Side chains at the interface of a minibinder and a PepSY domain

The target, a PepSY domain-containing protein from Mycobacterium europaeum: MAQVPQSVLSFIETEQSQSWRVRVVVADGTEQQMDIDSGGTTVLVGPTPRNNSDADTAARRARVAAAHLDYRAAVQKILEVVRSGSITYLSLADTSGATAWEADVWDTNLVEHKVIINATSGALLQNKQI

The starting design, a minibinder of 63 residues: NENFDTLRDLLRYLRAQLDEIEERMRRTGEEDDEDSADAREYRRIAEYMRELPDKYAINPKNQ

Predicted starting complex, target first:
Amino acid sequence: MAQVPQSVLSFIETEQSQSWRVRVVVADGTEQQMDIDSGGTTVLVGPTPRNNSDADTAARRARVAAAHLDYRAAVQKILEVVRSGSITYLSLADTSGATAWEADVWDTNLVEHKVIINATSGALLQNKQI
Amino acid sequence: NENFDTLRDLLRYLRAQLDEIEERMRRTGEEDDEDSADAREYRRIAEYMRELPDKYAINPKNQ
Repeated sequence: MAQVPQSVLSFIETEQSQSWRVRVVVADGTEQQMDIDSGGTTVLVGPTPRNNSDADTAARRARVAAAHLDYRAAVQKILEVVRSGSITYLSLADTSGATAWEADVWDTNLVEHKVIINATSGALLQNKQI
Repeated sequence: NENFDTLRDLLRYLRAQLDEIEERMRRTGEEDDEDSADAREYRRIAEYMRELPDKYAINPKNQ
């Protein structure tokens, strides 16, 4: 995603078909979705624009502006919390009045964790075993 | 088997199957029988679950 100038990665989800669904927010607040292979080198589907109403783009711009941690920093923080975990979902979202990275992470005992990191401060907001 | 769009949903389904097997083994006193049908199914599902994220999970090396 560093290869897409003026865009911020905001969503990654693993698909059952060995691909990642990825969303990026472009500088004007529009959002693009694509599926890439799990090696990260080949775009399999898209990019496809997602709903670009003025309200949606304004909300996405505000969310991105509040997110001082990018997705790489979020992944590092999550894996410090759930050591050797496997992240299957990562999304920048508004949660309980804060901009946060939300993740589903599976630990080495096959237990699912919901992990939430404040995207502005980096504070751990939640690590809940499900 | 079940129709799943995402790895997360598949893993949740498989975790639920393991939980049900564990519960059944507790109720019937099978915890010590490593060769029971339940014990064998538990191991097969757990092994499959470990293989799935190793191949497809989000990690810094693949981004």

The site lay mostly on the target's strands, including residues 12 to 14, 86 to 89 and 104 to 112. The binder approached it with two helices and the loops at either end of its chain. All structures and binding outcomes here were computed, and none was measured. Each step applied mutations to the best design so far, called the incumbent.

Step 1 introduced L11W/A57W, and scoring suggested poorer binding to the target. Leu11, in the binder's first helix, had rested against target Trp106, and Ala57, in its C-terminal loop, against target Ser86. The variant could not be placed reliably. Two bulky rings may have crowded the interface, though neither was tried alone. The starting design stayed.

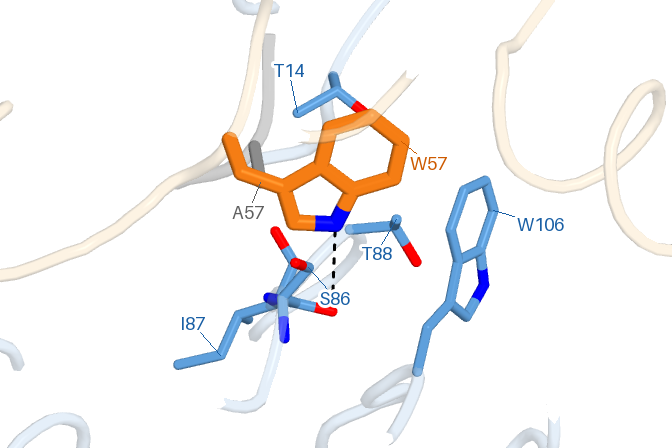
A57W near target Ser86, Ile87 and Thr88, with the old side chain in gray, the new one in orange and target residues in blue. Dashes in these pictures mark polar contacts in a single prediction; the description keeps to bonds found in a majority of the models.

Step 2 made P53K, and the outcome was a binder predicted to be far tighter than the incumbent. Pro53, in the second helix, had simply leaned on target Ser86. Lysine kept that contact, hydrogen-bonded to Ser86 through both backbone and side chain, and reached target Leu110. Proline has no backbone NH and little reach, so a long, flexible residue probably suited this partly polar, partly hydrophobic spot. Although binder Asn62 lost a hydrogen bond to target Ser38, P53K was carried forward.

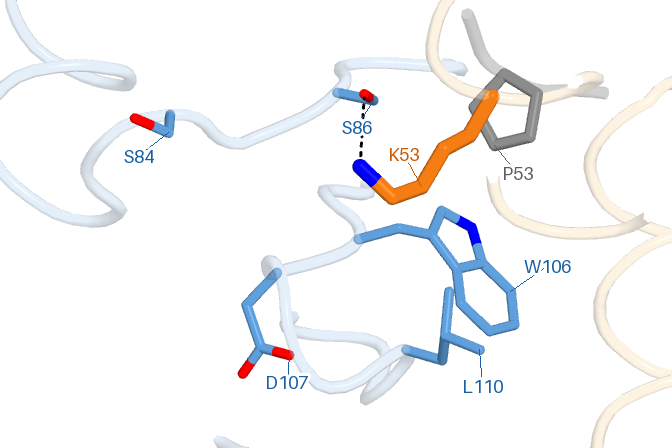
P53K with target Ser86, Asp107 and Leu110.

In step 3, given L10E/R50H, predicted binding stayed about level. In the first helix, glutamate replaced Leu10's packing against target Gln16 with a hydrogen bond to it. In the second, histidine lay against target Leu110 as Arg50 had. Each position kept its partner, which may explain the tie. The pair was not adopted.

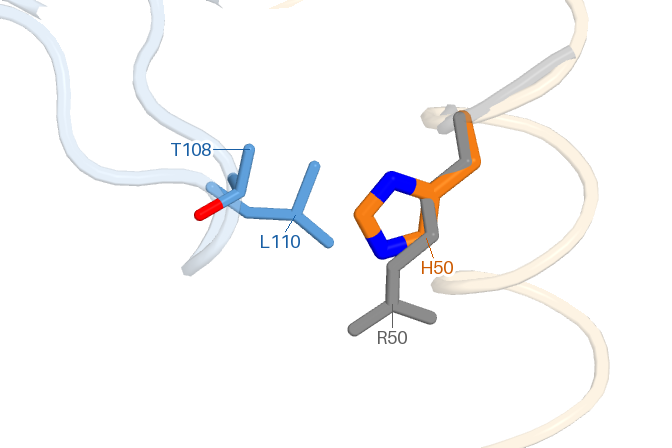
R50H beside target Thr108 and Leu110.

Step 4 was E47A, which, if tested, would be expected to come out level with the incumbent. Neither glutamate nor alanine at this second-helix position touched the target consistently, so there was presumably little to lose. A new backbone hydrogen bond from binder Pro60 to target Arg72 brought no evident benefit, and Glu47 stayed.

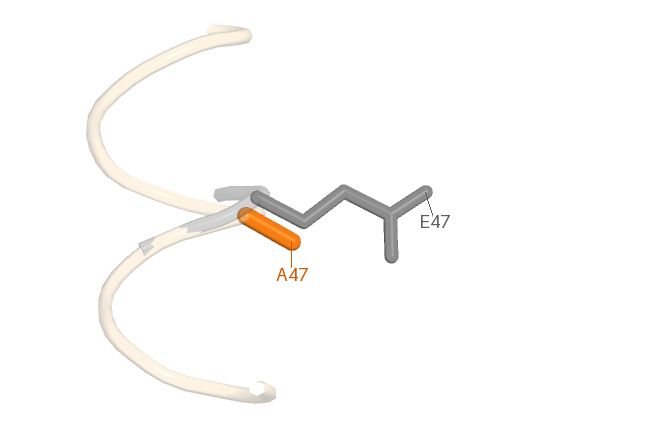
E47A, with no target residue close enough to be drawn.

Scoring R8E/Q63H in step 5 suggested weaker binding. Arg8, in the first helix, had formed salt bridges with target Glu13 and Asp104 and packed against target Tyr89. Glutamate instead put a negative charge near target Asp104 and Glu112, making repulsion a plausible cause. However, the binder's terminal Gln63 had lain against target Trp20 and Tyr71, contacts that histidine gave up, and binder Leu7 lost target Thr88. The cost could not be divided between the mutations, and both were discarded.

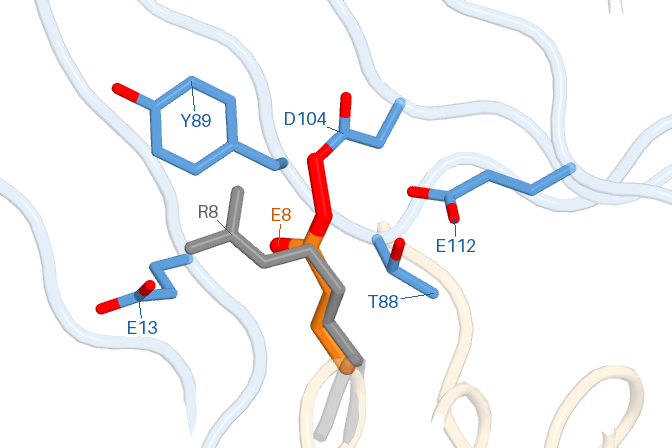
R8E among target Glu13, Asp104 and Glu112.

For R15A, in step 6, the prediction was a looser binder than the incumbent. From the first helix, Arg15 had lain against target Trp106 and donated a hydrogen bond to the backbone of target Leu110. Alanine still touched the tryptophan but could not make that bond, and binder Leu10 lost target Gln16. New contacts near the binder's ends evidently did not compensate. Position 15 seemed to need a long side chain ending in a donor, and arginine remained.

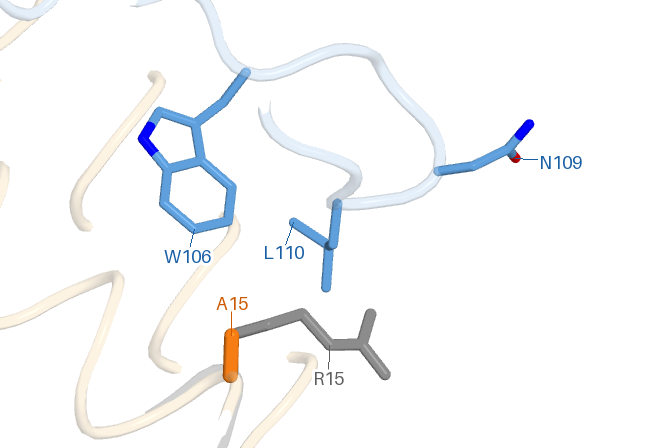
R15A next to target Trp106 and Leu110.

With T6V in step 7, modelled binding dropped sharply. Thr6, in the loop just before the first helix, had packed against target Glu13, and the valine variant had no dependable bound arrangement. That one contact did not explain so large a loss. Valine has threonine's shape without its hydroxyl, and threonine often caps the start of a helix, so the damage may have been to the binder's own structure. Thr6 was kept.

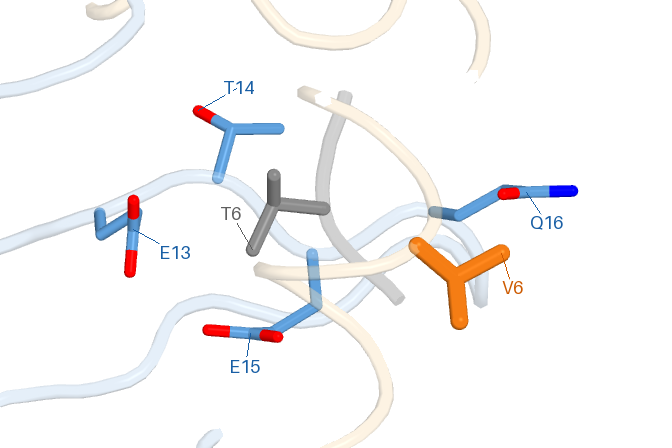
T6V laid onto the earlier design's pose, near target Glu13, Thr14 and Gln16.

Step 8 tried I58M, which was expected to perform about as well as the incumbent. Ile58, in the C-terminal loop, had nestled against target Ile12, Ile87, Thr88 and Tyr89, with a backbone hydrogen bond to Ile87. Methionine preserved that bond and both isoleucine contacts, trading the other two for target Trp20. Nearby, binder Pro60 shifted from target Val75 to Leu79. This hydrophobic patch apparently accepted either shape, and Ile58 stayed.

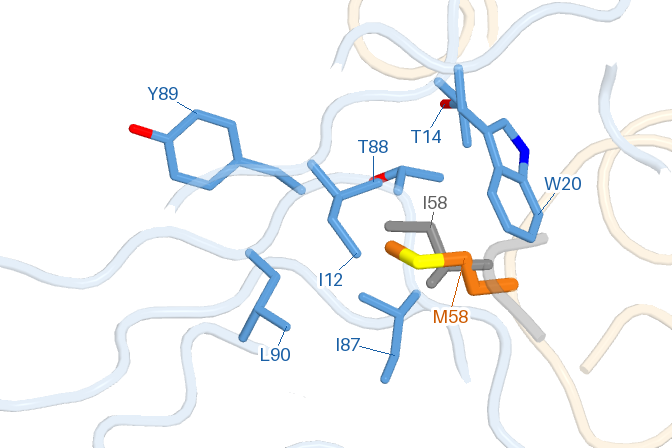
I58M among target Ile12, Trp20, Ile87 and Tyr89.

In step 9, scoring K53R suggested essentially unchanged binding. Arginine still lay against target Ser86, but exchanged lysine's hydrogen bonds to it, and the contact with target Leu110, for a hydrogen bond to the backbone of target Asp107. A long, basic side chain thus seemed to matter more than any particular bond. Lysine was retained.

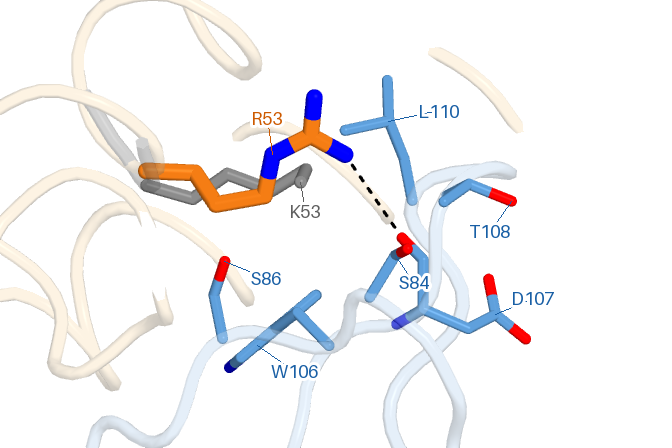
K53R with target Ser86, Asp107 and Leu110.

Step 10 brought L10Y/R12F, and the binder was predicted to be much looser than the incumbent. Leu10 had touched target Gln16, while Arg12, on the same helix, had formed salt bridges with target Asp104 and Glu112 and packed against target Trp106. No trustworthy complex emerged for the variant. Phenylalanine cannot pair with carboxylates, a likely cost, although the bulkier tyrosine may also have interfered. Neither was kept.

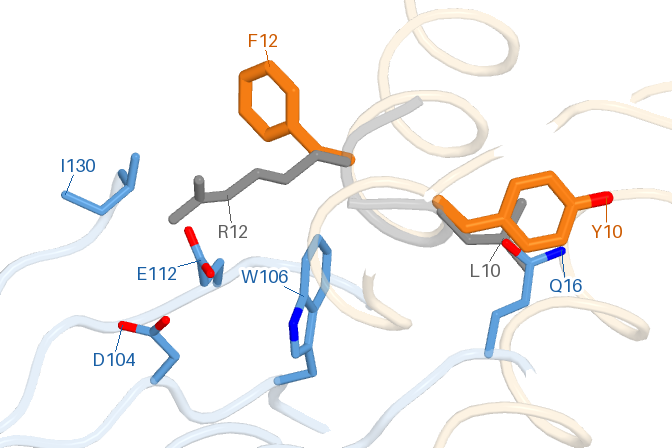
L10Y and R12F with target Gln16, Asp104, Trp106 and Glu112.

Given L7R/I58L in step 11, computed binding fell steeply. Leu7, early in the first helix, had packed against target Thr14 and Thr88. Arginine kept the packing and backbone hydrogen bond with Thr14 and bonded to the backbone of target Glu15, but left Thr88. Leucine at binder position 58 held target Ile12 and Ile87 and swapped Thr88 and Tyr89 for Trp20 and Leu90. Since methionine had made a similar swap harmlessly, the charge at position 7 was the likelier culprit, though it was not isolated. The incumbent stood.

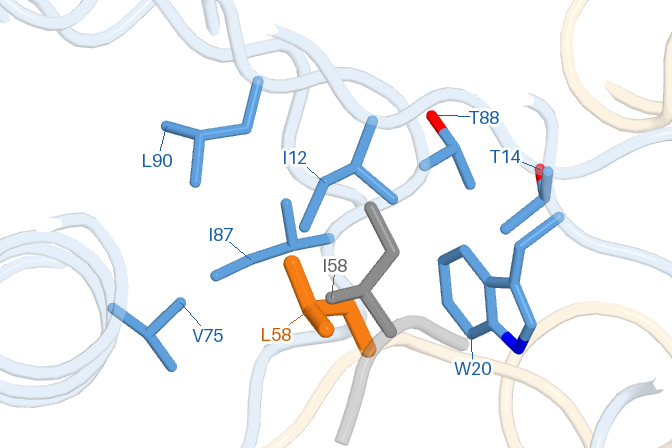
I58L among target Ile12, Trp20, Ile87 and Leu90.

The D5E/R15Q variant of step 12 was expected to come out far behind the incumbent. In the binder's N-terminal loop, glutamate kept Asp5's backbone hydrogen bond with target Gln16. Glutamine at position 15 only grazed target Trp106 and Leu110, losing arginine's packing and hydrogen bond, and binder Met49 also lost Trp106. This fitted a need for reach or positive charge at position 15, but D5E may have contributed. Both were dropped.

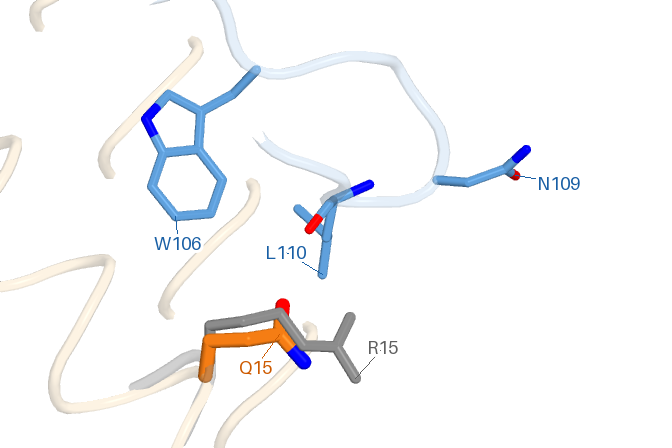
R15Q near target Trp106 and Leu110.

Scoring N3H/R15K in step 13 suggested stronger binding. Binder position 3, in the N-terminal loop, had no persistent target contact before or after. Lysine at position 15 did what arginine had done, lying against target Trp106 and bonding to the backbone of target Leu110, a bond that alanine and glutamine had both lacked. The unchanged contacts did not explain the gain, and neither mutation could claim it alone. Both joined P53K in the new incumbent.

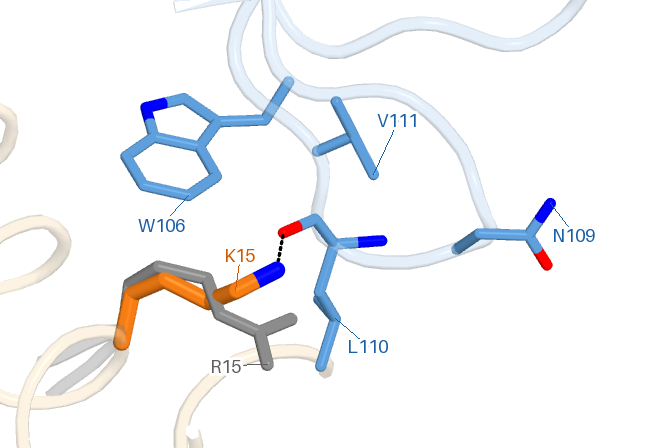
R15K beside target Trp106, Leu110 and Val111.

For F4W/D54Q, in step 14, the modelled outcome was a far looser binder than the incumbent. Phe4, in the N-terminal loop, had only brushed target Gln16, as did tryptophan. Asp54, in the second helix, had grazed target Ser86, and glutamine made no lasting contact. Binder Lys53 even gained a contact with target Trp106. These small shifts did not account for the loss, and the pair was rejected.

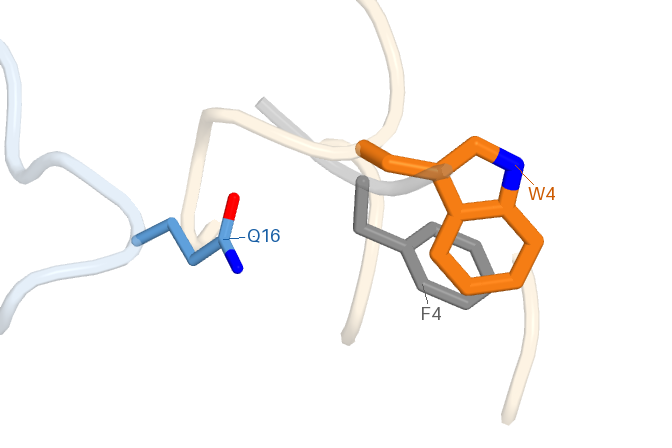
F4W near target Gln16.

In step 15, with R50H/P60S, predicted binding rose. Histidine kept Arg50's packing against target Leu110 but lost a hydrogen bond that arginine now made to the backbone of target Thr108. Pro60, in the C-terminal loop, had rested on target Val75, whereas serine just skimmed target Leu79. Binder Ile58 gained target Trp20 and Val75, and binder Arg8 gained target Thr88, while binder Arg12 left Trp106 and Lys53 lost its hydrogen bonds to target Ser86. Removing proline may have let the loop seat Ile58 more fully. R50H had appeared in the tie of step 3, but neither mutation was tried alone. Both were carried forward.

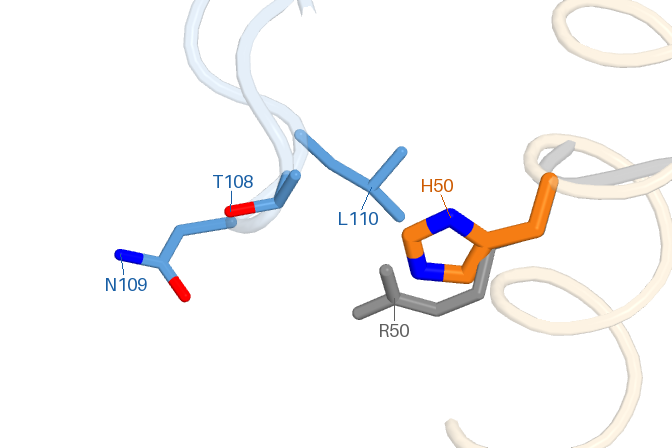
R50H with target Thr108, Asn109 and Leu110.

Step 16 made R8N, which was expected to come out even with the incumbent. Asparagine gave up Arg8's salt bridges with target Glu13 and Asp104 but hydrogen-bonded to target Thr88, Asp104, Trp106 and Glu112. Binder Arg12 regained target Trp106 while coming near the like charge of target Lys114. Together with step 5, this implied that a neutral hydrogen-bonding residue could serve at position 8, whereas an acidic one probably could not. Arg8 stayed.

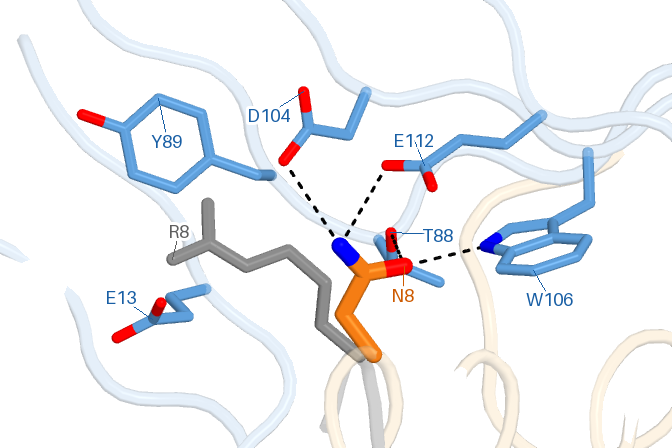
R8N among target Thr88, Asp104, Trp106 and Glu112.

Scoring A46G/M49L in step 17 suggested poorer binding. Both positions lay in the second helix. Ala46 and its glycine replacement only grazed target Leu110. Met49 had spanned target Trp106 and Leu110, but the shorter, branched leucine reached only Leu110. Binder Leu7 also lost target Thr88, and binder Ile58 lost target Val75. Reduced packing, glycine's tendency to weaken helices, or both could have been responsible. The incumbent was retained.

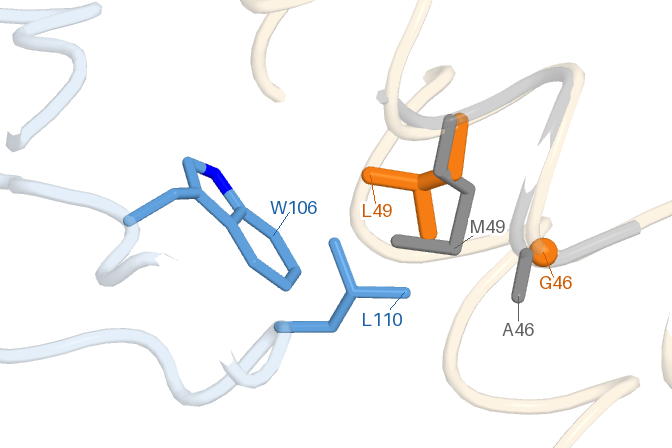
A46G and M49L near target Trp106 and Leu110.

The best design overall carried N3H/R15K/R50H/P53K/P60S. Its interface was modelled with confidence, and it was predicted to bind far better than the starting design.

Its sequence: NEHFDTLRDLLRYLKAQLDEIEERMRRTGEEDDEDSADAREYRRIAEYMHELKDKYAINSKNQ

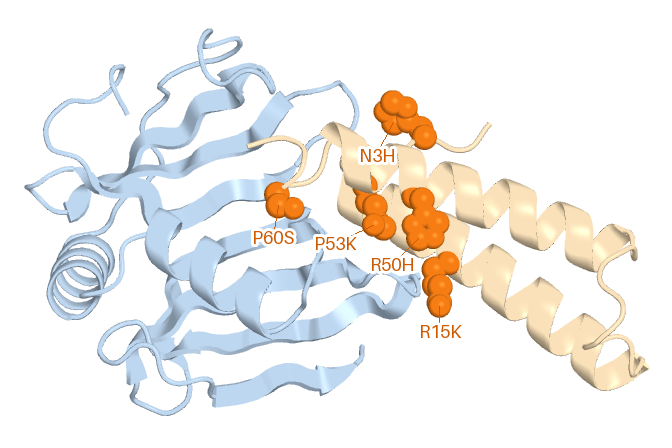
The whole final complex, with the target in pale blue, the binder in pale orange and the side chains that differ from the start as orange spheres.

The predictions favored a binder that covered target Trp106 and Leu110 with long or hydrophobic side chains: leucine at 11, methionine at 49 and a basic residue at 15 that could reach the Leu110 backbone. They favored lysine or arginine over proline at binder position 53, beside target Ser86. The target's acidic patch of Glu13, Asp104 and Glu112 was well met by arginine at binder position 12 and arginine or asparagine at 8. Two backbone hydrogen bonds anchored the design, from binder Leu7 to target Thr14 and from binder position 58 to target Ile87, with isoleucine or methionine suiting the hydrophobic patch there.

Among single mutations, the predictions argued against valine for binder Thr6 and alanine at position 15. From paired mutations, and so less certainly, they disfavored an acid at 8, a charge at 7, glutamine at 15, shorter side chains at 46 and 49, F4W with D54Q, and added aromatic bulk at 10, 11, 12 or 57.